Fitting a nanobody to an RNA 2'-phosphotransferase

How can a binder cover a greasy patch while accommodating the charges around it? This site on an RNA 2'-phosphotransferase from an unclassified Caudoviricetes virus poses that problem, with hydrophobic helix residues lying among acidic and basic side chains. All structures here are computed, and each change in binding reflects how a model rates the predicted interface, with nothing measured.

The target sequence, possibly a single domain, is: MKLYHATDFDNLGKILAEGLKPSAGVIYLAESYEKALAFLSLRNVDTIVVLELEVDIEKCTESFDHNEKMFCSLFHFDTCRAWTYDKTIEVDDIDFSKARKYDRK

The starting nanobody is: QVQLVESGGGLVQSGDSLRLSCTASGRLADFNLVGWYRQAPGKRRELVADIKDEPTINYADSVKGRFTISRDNTKDTVYLQMNSLKPEDTAVYYCNAYSDRRRRAYWGKGTQVTVSS

Folding the sequences together gives this model.
Amino acid sequence: MKLYHATDFDNLGKILAEGLKPSAGVIYLAESYEKALAFLSLRNVDTIVVLELEVDIEKCTESFDHNEKMFCSLFHFDTCRAWTYDKTIEVDDIDFSKARKYDRK
Amino acid sequence: QVQLVESGGGLVQSGDSLRLSCTASGRLADFNLVGWYRQAPGKRRELVADIKDEPTINYADSVKGRFTISRDNTKDTVYLQMNSLKPEDTAVYYCNAYSDRRRRAYWGKGTQVTVSS
């Protein structure tokens, strides 16, 4: 299943070498580029990169840590579901050609 | 296809300095992120330093204060100045460049740095 992870573009250099490591035990995954971007857009992050990841959904846990109603209302989404994954996603399992960079003003 | 060519590696003694260069066959200014990585035998490749267009620079903790990354887009070259070298700095050093427009990262073939005591 394709899921999406938004992070500070500043982290991409490390991800290129070491893969995507859990932060505080998990990696948060979203339904789309736009929804991943939305989760991070409420932080003070000037430049965001969103990675597309092929994950086994049976190894993920659905997250209810966020206010889904608030995100759907604010960003005009029908749904805004999230999952957690508790292991490193290795460099060879990341297709960096699918990464999208987003600059904020 | 962009090629990255590293140079400046070699055998040095502990406490010595080296300057690595990485020259791009295309315009380095087209890359949002350029960096140096290293891999010692039996270890994972690790980030040493990277530099972005808006000159945000990251260093690995183990090299802070000793290594300096810089980029010269007029020469299509990125540099790593390595001072106060230690035996644990022994590795193959790789250049990498990422372009969001090309949606690609490009790797050099690496240059060996060996630091003897």

Numbering runs sequentially along each chain, without an antibody scheme. Each mutant is built on and compared with the template, meaning the best design so far.

What does Y98L do to CDR3, where the binder's Tyr98 rests against target Phe9 and Leu12? The predicted effect is strongly negative. No reliable pose emerges, suggesting that leucine's greasiness cannot stand in for the broad ring.

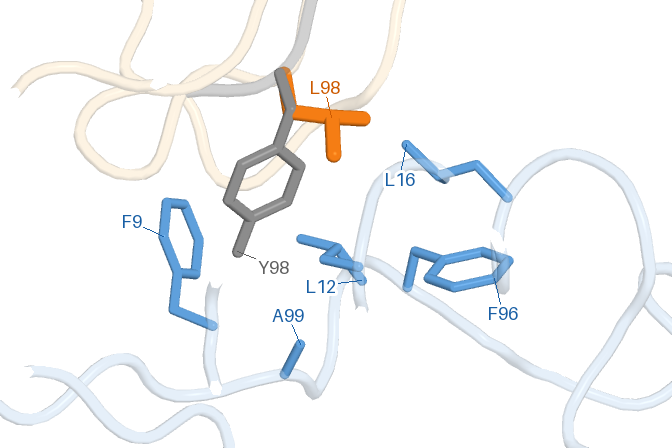
Y98L on the template's pose near target Phe9 and Leu12, with the old side chain gray, the new one orange and target residues blue. Throughout, dashed lines are the polar contacts of just the one model drawn; a bond that most other predictions lack is treated as absent in the text.

How does Y98S fare, putting a small hydroxyl side chain where the same tyrosine meets target Phe9 and Leu12? Again the predicted effect is strongly negative. The model cannot place this mutant with confidence, probably because serine leaves the hydrophobic patch uncovered.

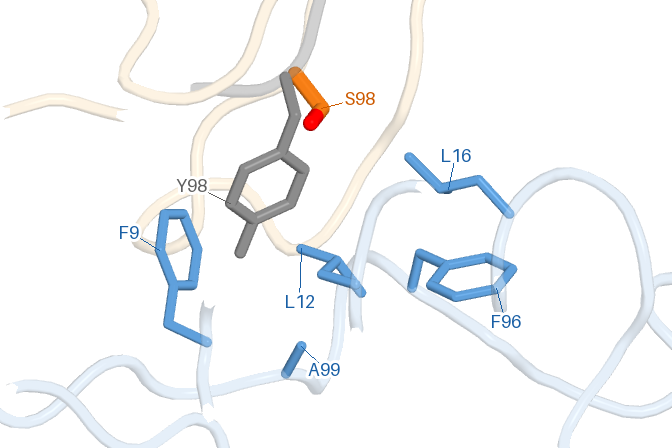
Y98S on the template's pose near target Phe9 and Leu12.

What follows from D100G, given that the binder's CDR3 Asp100 lies against target Lys101 and forms a salt bridge with it? The replacement has a large negative predicted effect. The pose becomes uncertain, perhaps because glycine both removes an acid from a basic neighborhood and loosens the loop.

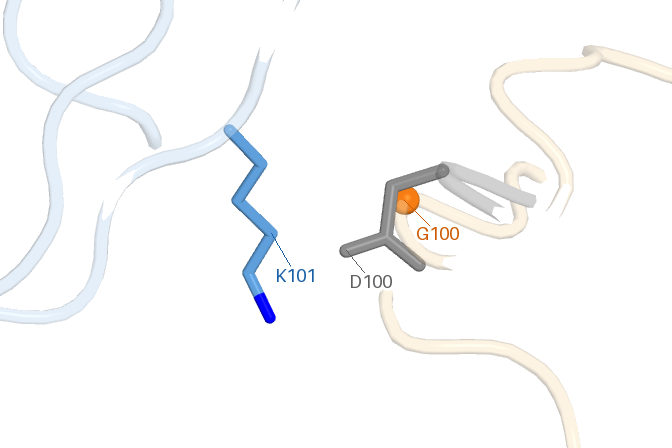
D100G beside target Lys101.

What happens with Y98W, which enlarges the binder's ring on target Phe9 and Leu12? The predicted effect is positive, and this mutant becomes the template. Tryptophan keeps both contacts, reaches target Ala99 and hydrogen bonds to the backbone of target Phe96. Its wider face and ring NH plausibly account for the gain. Nearby, binder Asp100 trades its salt bridge for a hydrogen bond to target Lys101's backbone, and binder Arg103 stops packing against target Ser97.

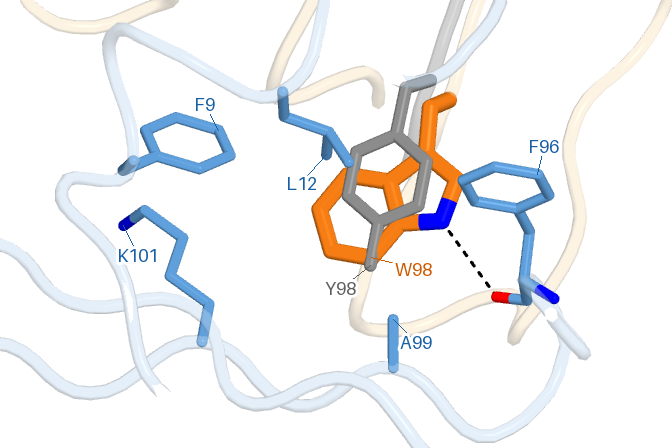
Y98W among target Phe9, Leu12, Phe96 and Ala99.

How does N32W+T56Y turn out, when the binder's CDR1 Asn32 touches target Phe9 and Lys101 and its CDR2 Thr56 only grazes target Asp10? Together they have a strongly negative predicted effect. No dependable pose results. Crowding is a reasonable guess, but neither replacement can be singled out.

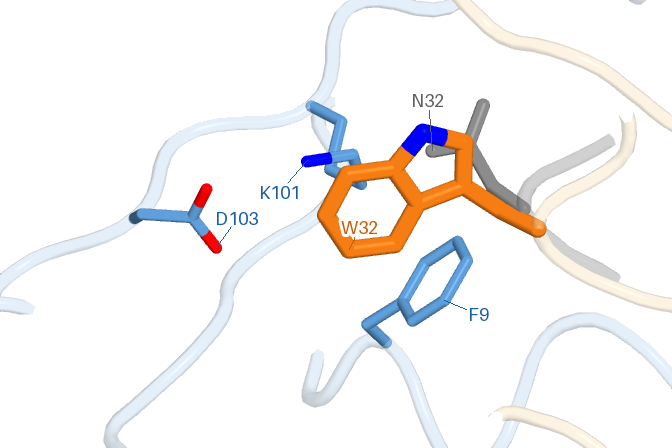
N32W near target Phe9, Lys101 and Asp103.

What about D53E+T56N in CDR2, where binder Asp53 just brushes target Lys101 and binder Thr56 brushes target Asp10? The predicted effect is neutral, so the template stays. Glu53 makes a salt bridge with the lysine, while Asn56 remains marginal. An exposed ion pair may add little because water already solvates both charges well.

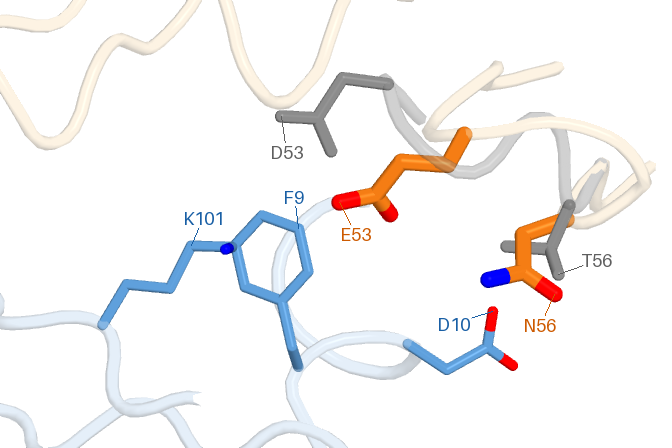
D53E+T56N near target Phe9, Asp10 and Lys101.

What comes of E54S+D100E? The binder's CDR2 Glu54 sits near the like-charged target Asp103, and its Asp100 contacts target Lys101 and bonds to that residue's backbone. The pair has a positive predicted effect, and both replacements enter the template. Ser54 makes no lasting contact, while Glu100 keeps the Lys101 interactions and also reaches target Arg100. Binder Leu33 now touches target Gly13, and binder Thr56 hydrogen bonds to target Asp10. Less repulsion, longer reach or both could be responsible.

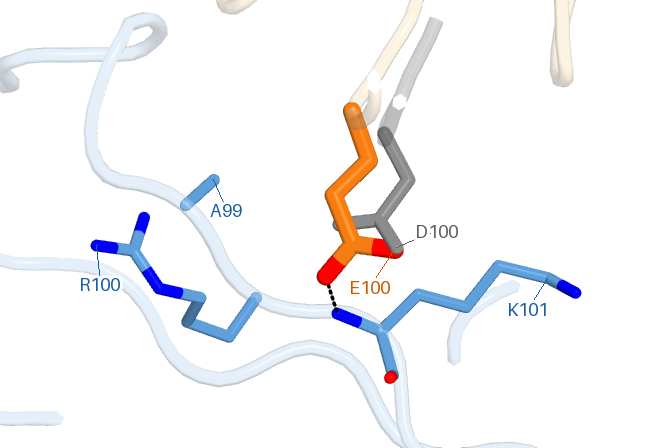
D100E beside target Ala99, Arg100 and Lys101.

What does N32K do, bringing a positive charge to where binder Asn32 meets target Phe9 and Lys101? Its predicted effect is sharply negative. Lys32 retains only the Phe9 contact, binder Glu100 loses target Arg100, and the recent Leu33 and Thr56 contacts disappear. A long cation probably fits poorly next to the target's own lysine.

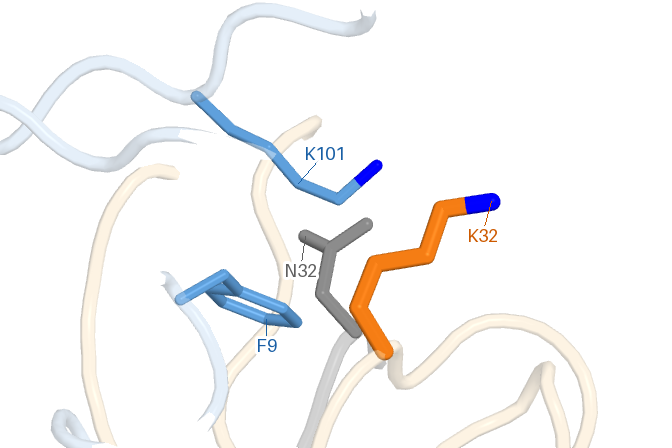
N32K beside target Phe9 and Lys101.

How does R103N fare, given that the binder's CDR3 Arg103 lies close to the like-charged target Arg100? The predicted effect is negative. Asn103 settles against target Ser97, while the binder's Leu33–Gly13 and Thr56–Asp10 contacts with the target lapse. Removing a repulsion ought to help, so the local contacts do not explain this result.

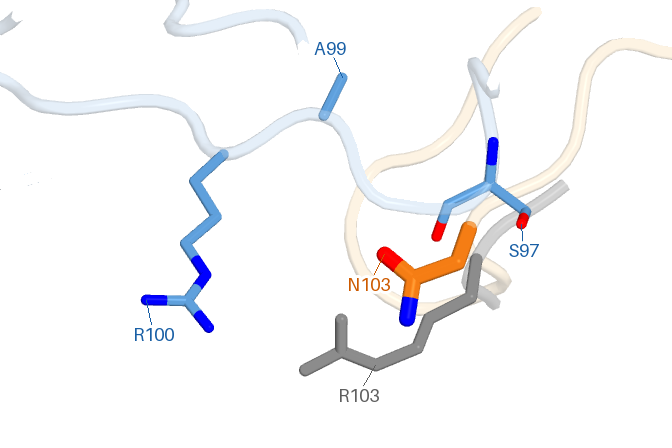
R103N near target Ser97, Ala99 and Arg100.

What is the result of N32F, which offers an aromatic ring where binder Asn32 touches target Phe9 and Lys101? A strongly negative effect is predicted. Phe32 holds no stable contact, and binder Thr56 and Asn58 lose hydrogen bonds to target Asp10, although binder Glu100 gains a salt bridge to target Lys101. The position seems to have little room for bulk.

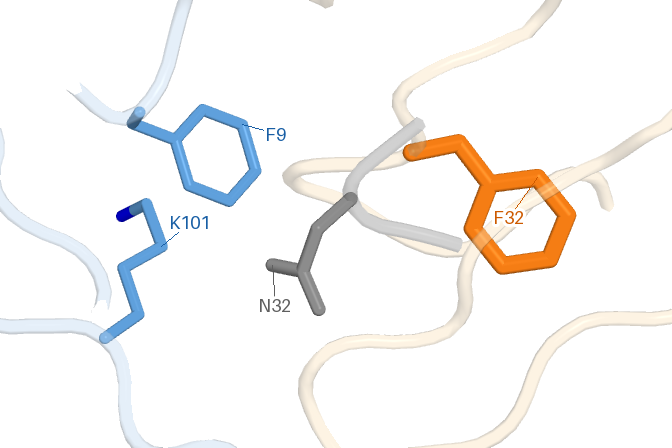
N32F near target Phe9 and Lys101.

What happens with W98F, when binder Trp98 covers target Phe9, Leu12 and Ala99 and bonds to the backbone of target Phe96? The predicted effect is heavily negative. Phenylalanine touches the same three side chains but cannot make the hydrogen bond, and binder Glu100 loses its bond to target Lys101's backbone. Aromatic packing alone appears insufficient, with the ring's polar group likely helping to anchor CDR3.

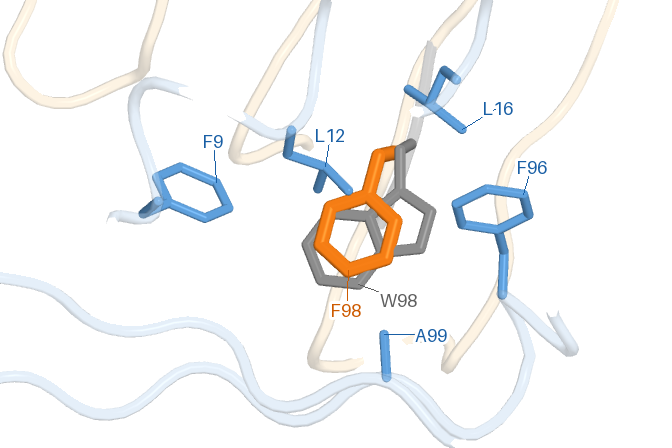
W98F among target Phe9, Leu12, Phe96 and Ala99.

And W98V, which puts a short branched side chain in place of that tryptophan on target Phe9, Leu12, Phe96 and Ala99? Here the predicted effect is negative. The nanobody adopts a different pose, with Val98 against target Gly13 and Leu16. The penalty is milder than for phenylalanine, but it describes another arrangement and does not show that valine suits the original patch.

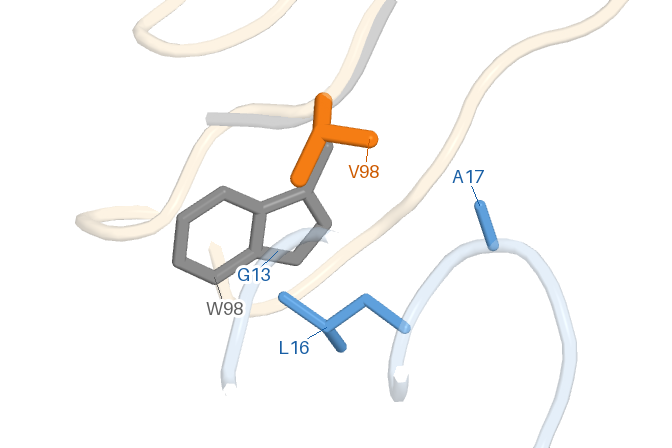
W98V near target Gly13, Leu16 and Ala17, with the old binder laid onto the new pose.

What does E100R do, reversing the charge of binder Glu100 where it lies against target Arg100 and Lys101? The predicted effect is strongly negative. The model finds no trustworthy pose, most likely because the new cation faces two others.

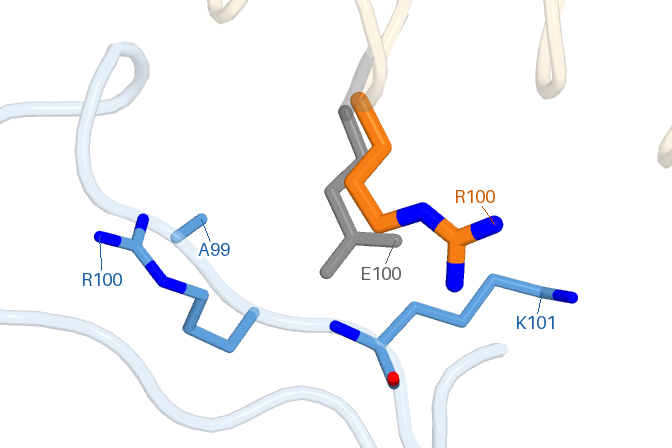
E100R on the template's pose beside target Arg100 and Lys101.

What follows from K52G, given that the binder's CDR2 Lys52 touches target Phe9 and forms a salt bridge with target Asp10? The predicted effect is negligible, and the template is kept. Glycine makes no persistent contact, and binder Asn58 also loses a hydrogen bond to Asp10. These interactions apparently contribute little overall.

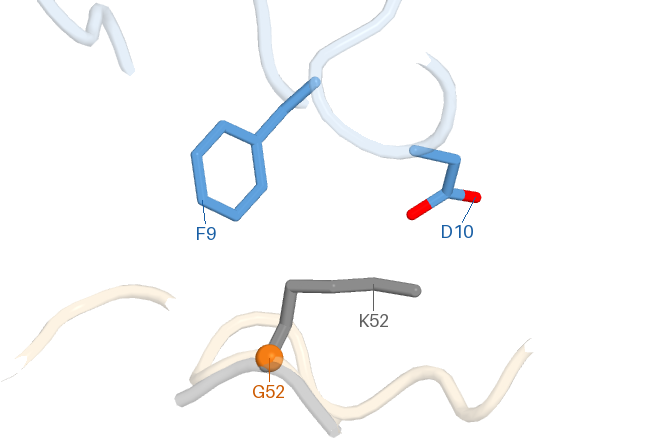
K52G near target Phe9 and Asp10.

How does D50N turn out, swapping acid for amide at the binder's CDR2 Asp50, which only skims target Gly13 and Lys14? It has a large negative predicted effect. No convincing pose remains, which such light contacts do not explain. The charge might attract Lys14 or organize the nanobody's own surface.

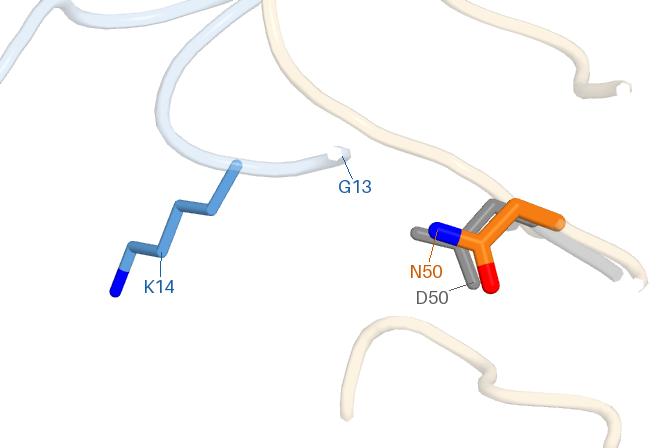
D50N near target Gly13 and Lys14.

What about N58K, where the binder's CDR2 Asn58 hydrogen bonds to both the side chain and backbone of target Asp10? The predicted effect is neutral, leaving the template unchanged. Lys58 only grazes target Asp10 and Asn11, while binder Arg103 gains a bond to target Ser97's backbone. The bonds to Asp10 seem dispensable, or their loss is offset.

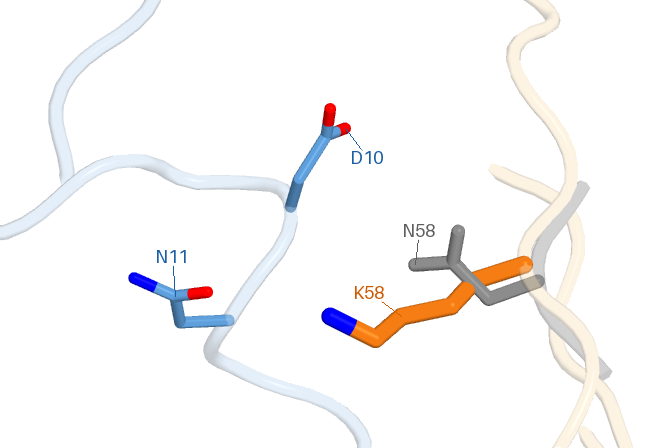
N58K near target Asp10 and Asn11.

What comes of N32D+E100D, when binder Asn32 touches target Phe9 and Lys101 and binder Glu100 spans target Arg100 and Lys101? Almost no net effect is predicted, and neither replacement is kept. Asp32 retains its contacts and adds a salt bridge to Lys101. Asp100 keeps the backbone bond but no longer reaches Arg100. A gain may cancel a loss, or both changes may be minor.

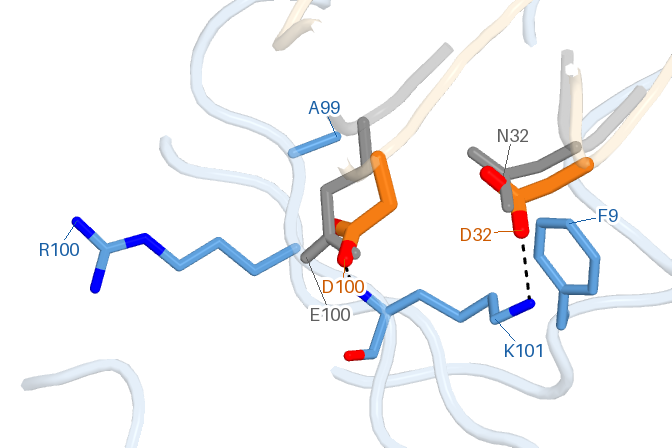
N32D+E100D near target Phe9, Arg100 and Lys101.

What does R104G do, given that the binder's CDR3 Arg104 has only a glancing contact with target Ser97? The predicted effect is positive, making this mutant the template. Gly104 lightly touches target Phe96 and Ser97, and the binder's Leu33–Gly13 and Thr56–Asp10 contacts with the target fade. The contacts offer no clear explanation, though glycine may let the loop relax or reduce positive charge near a basic surface.

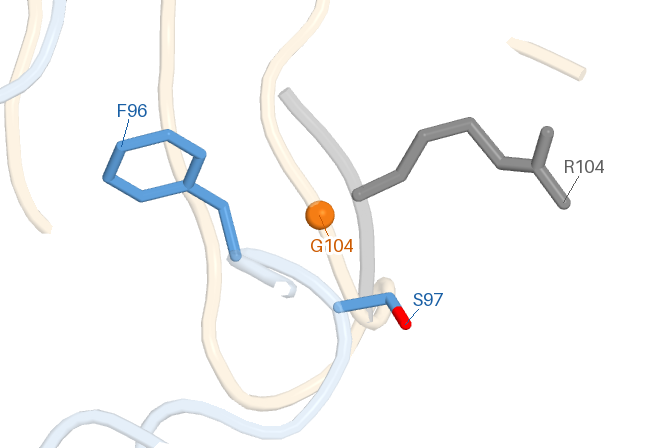
R104G near target Phe96 and Ser97.

How does R103Q fare, with binder Arg103 now just skimming target Ser97? The predicted effect is neutral, so arginine stays. Gln103 makes the same faint contact. The charge seems unnecessary here, although the earlier asparagine mutant, on a different template, cautions against assuming that any side chain will do.

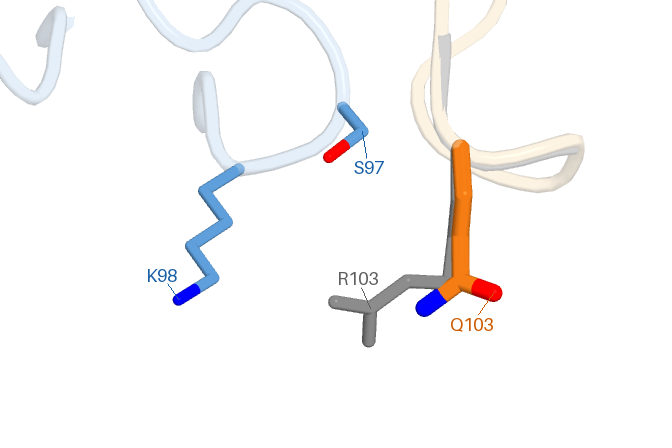
R103Q near target Ser97 and Lys98.

The best design is therefore E54S+Y98W+D100E+R104G. Its interface is modelled with confidence, and its predicted binding is far better than that of the starting nanobody.

Its sequence is: QVQLVESGGGLVQSGDSLRLSCTASGRLADFNLVGWYRQAPGKRRELVADIKDSPTINYADSVKGRFTISRDNTKDTVYLQMNSLKPEDTAVYYCNAWSERRRGAYWGKGTQVTVSS

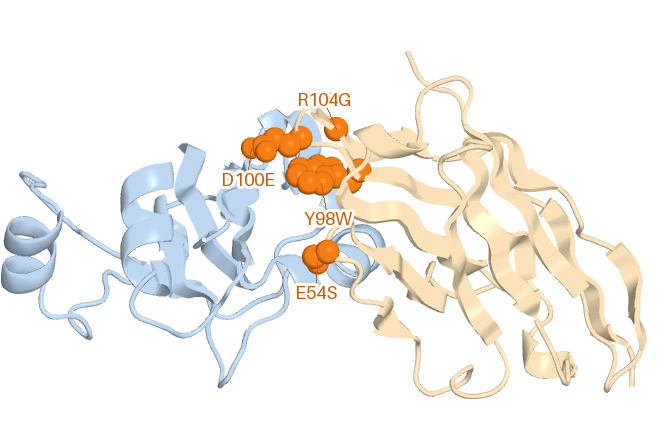
The whole final complex, with the target pale blue, the binder pale orange and side chains that differ from the start as orange spheres.

What does this target want from a binder? Above all, the predictions favor tryptophan at binder position 98, covering target Phe9, Leu12 and Ala99 while bonding to the backbone of target Phe96. They favor an acid at binder position 100 against the target's basic Arg100 and Lys101, and a compact polar residue, asparagine or perhaps aspartate, at binder position 32. Binder Asp50 is best retained, and glycine is preferred to arginine at binder position 104. Serine at binder position 54 is supported only in company with Glu100.

Around these positions, binder Leu33, Tyr37 and Leu47 cover the target helix from Leu12 to Ala17, though they are never varied. Binder Lys52 and Asn58 make attractive contacts with target Asp10, yet each can be replaced at little predicted cost. The predictions disfavor smaller side chains at binder position 98, glycine or positive charge at 100, bulky or basic residues at 32, and asparagine at 50 or 103.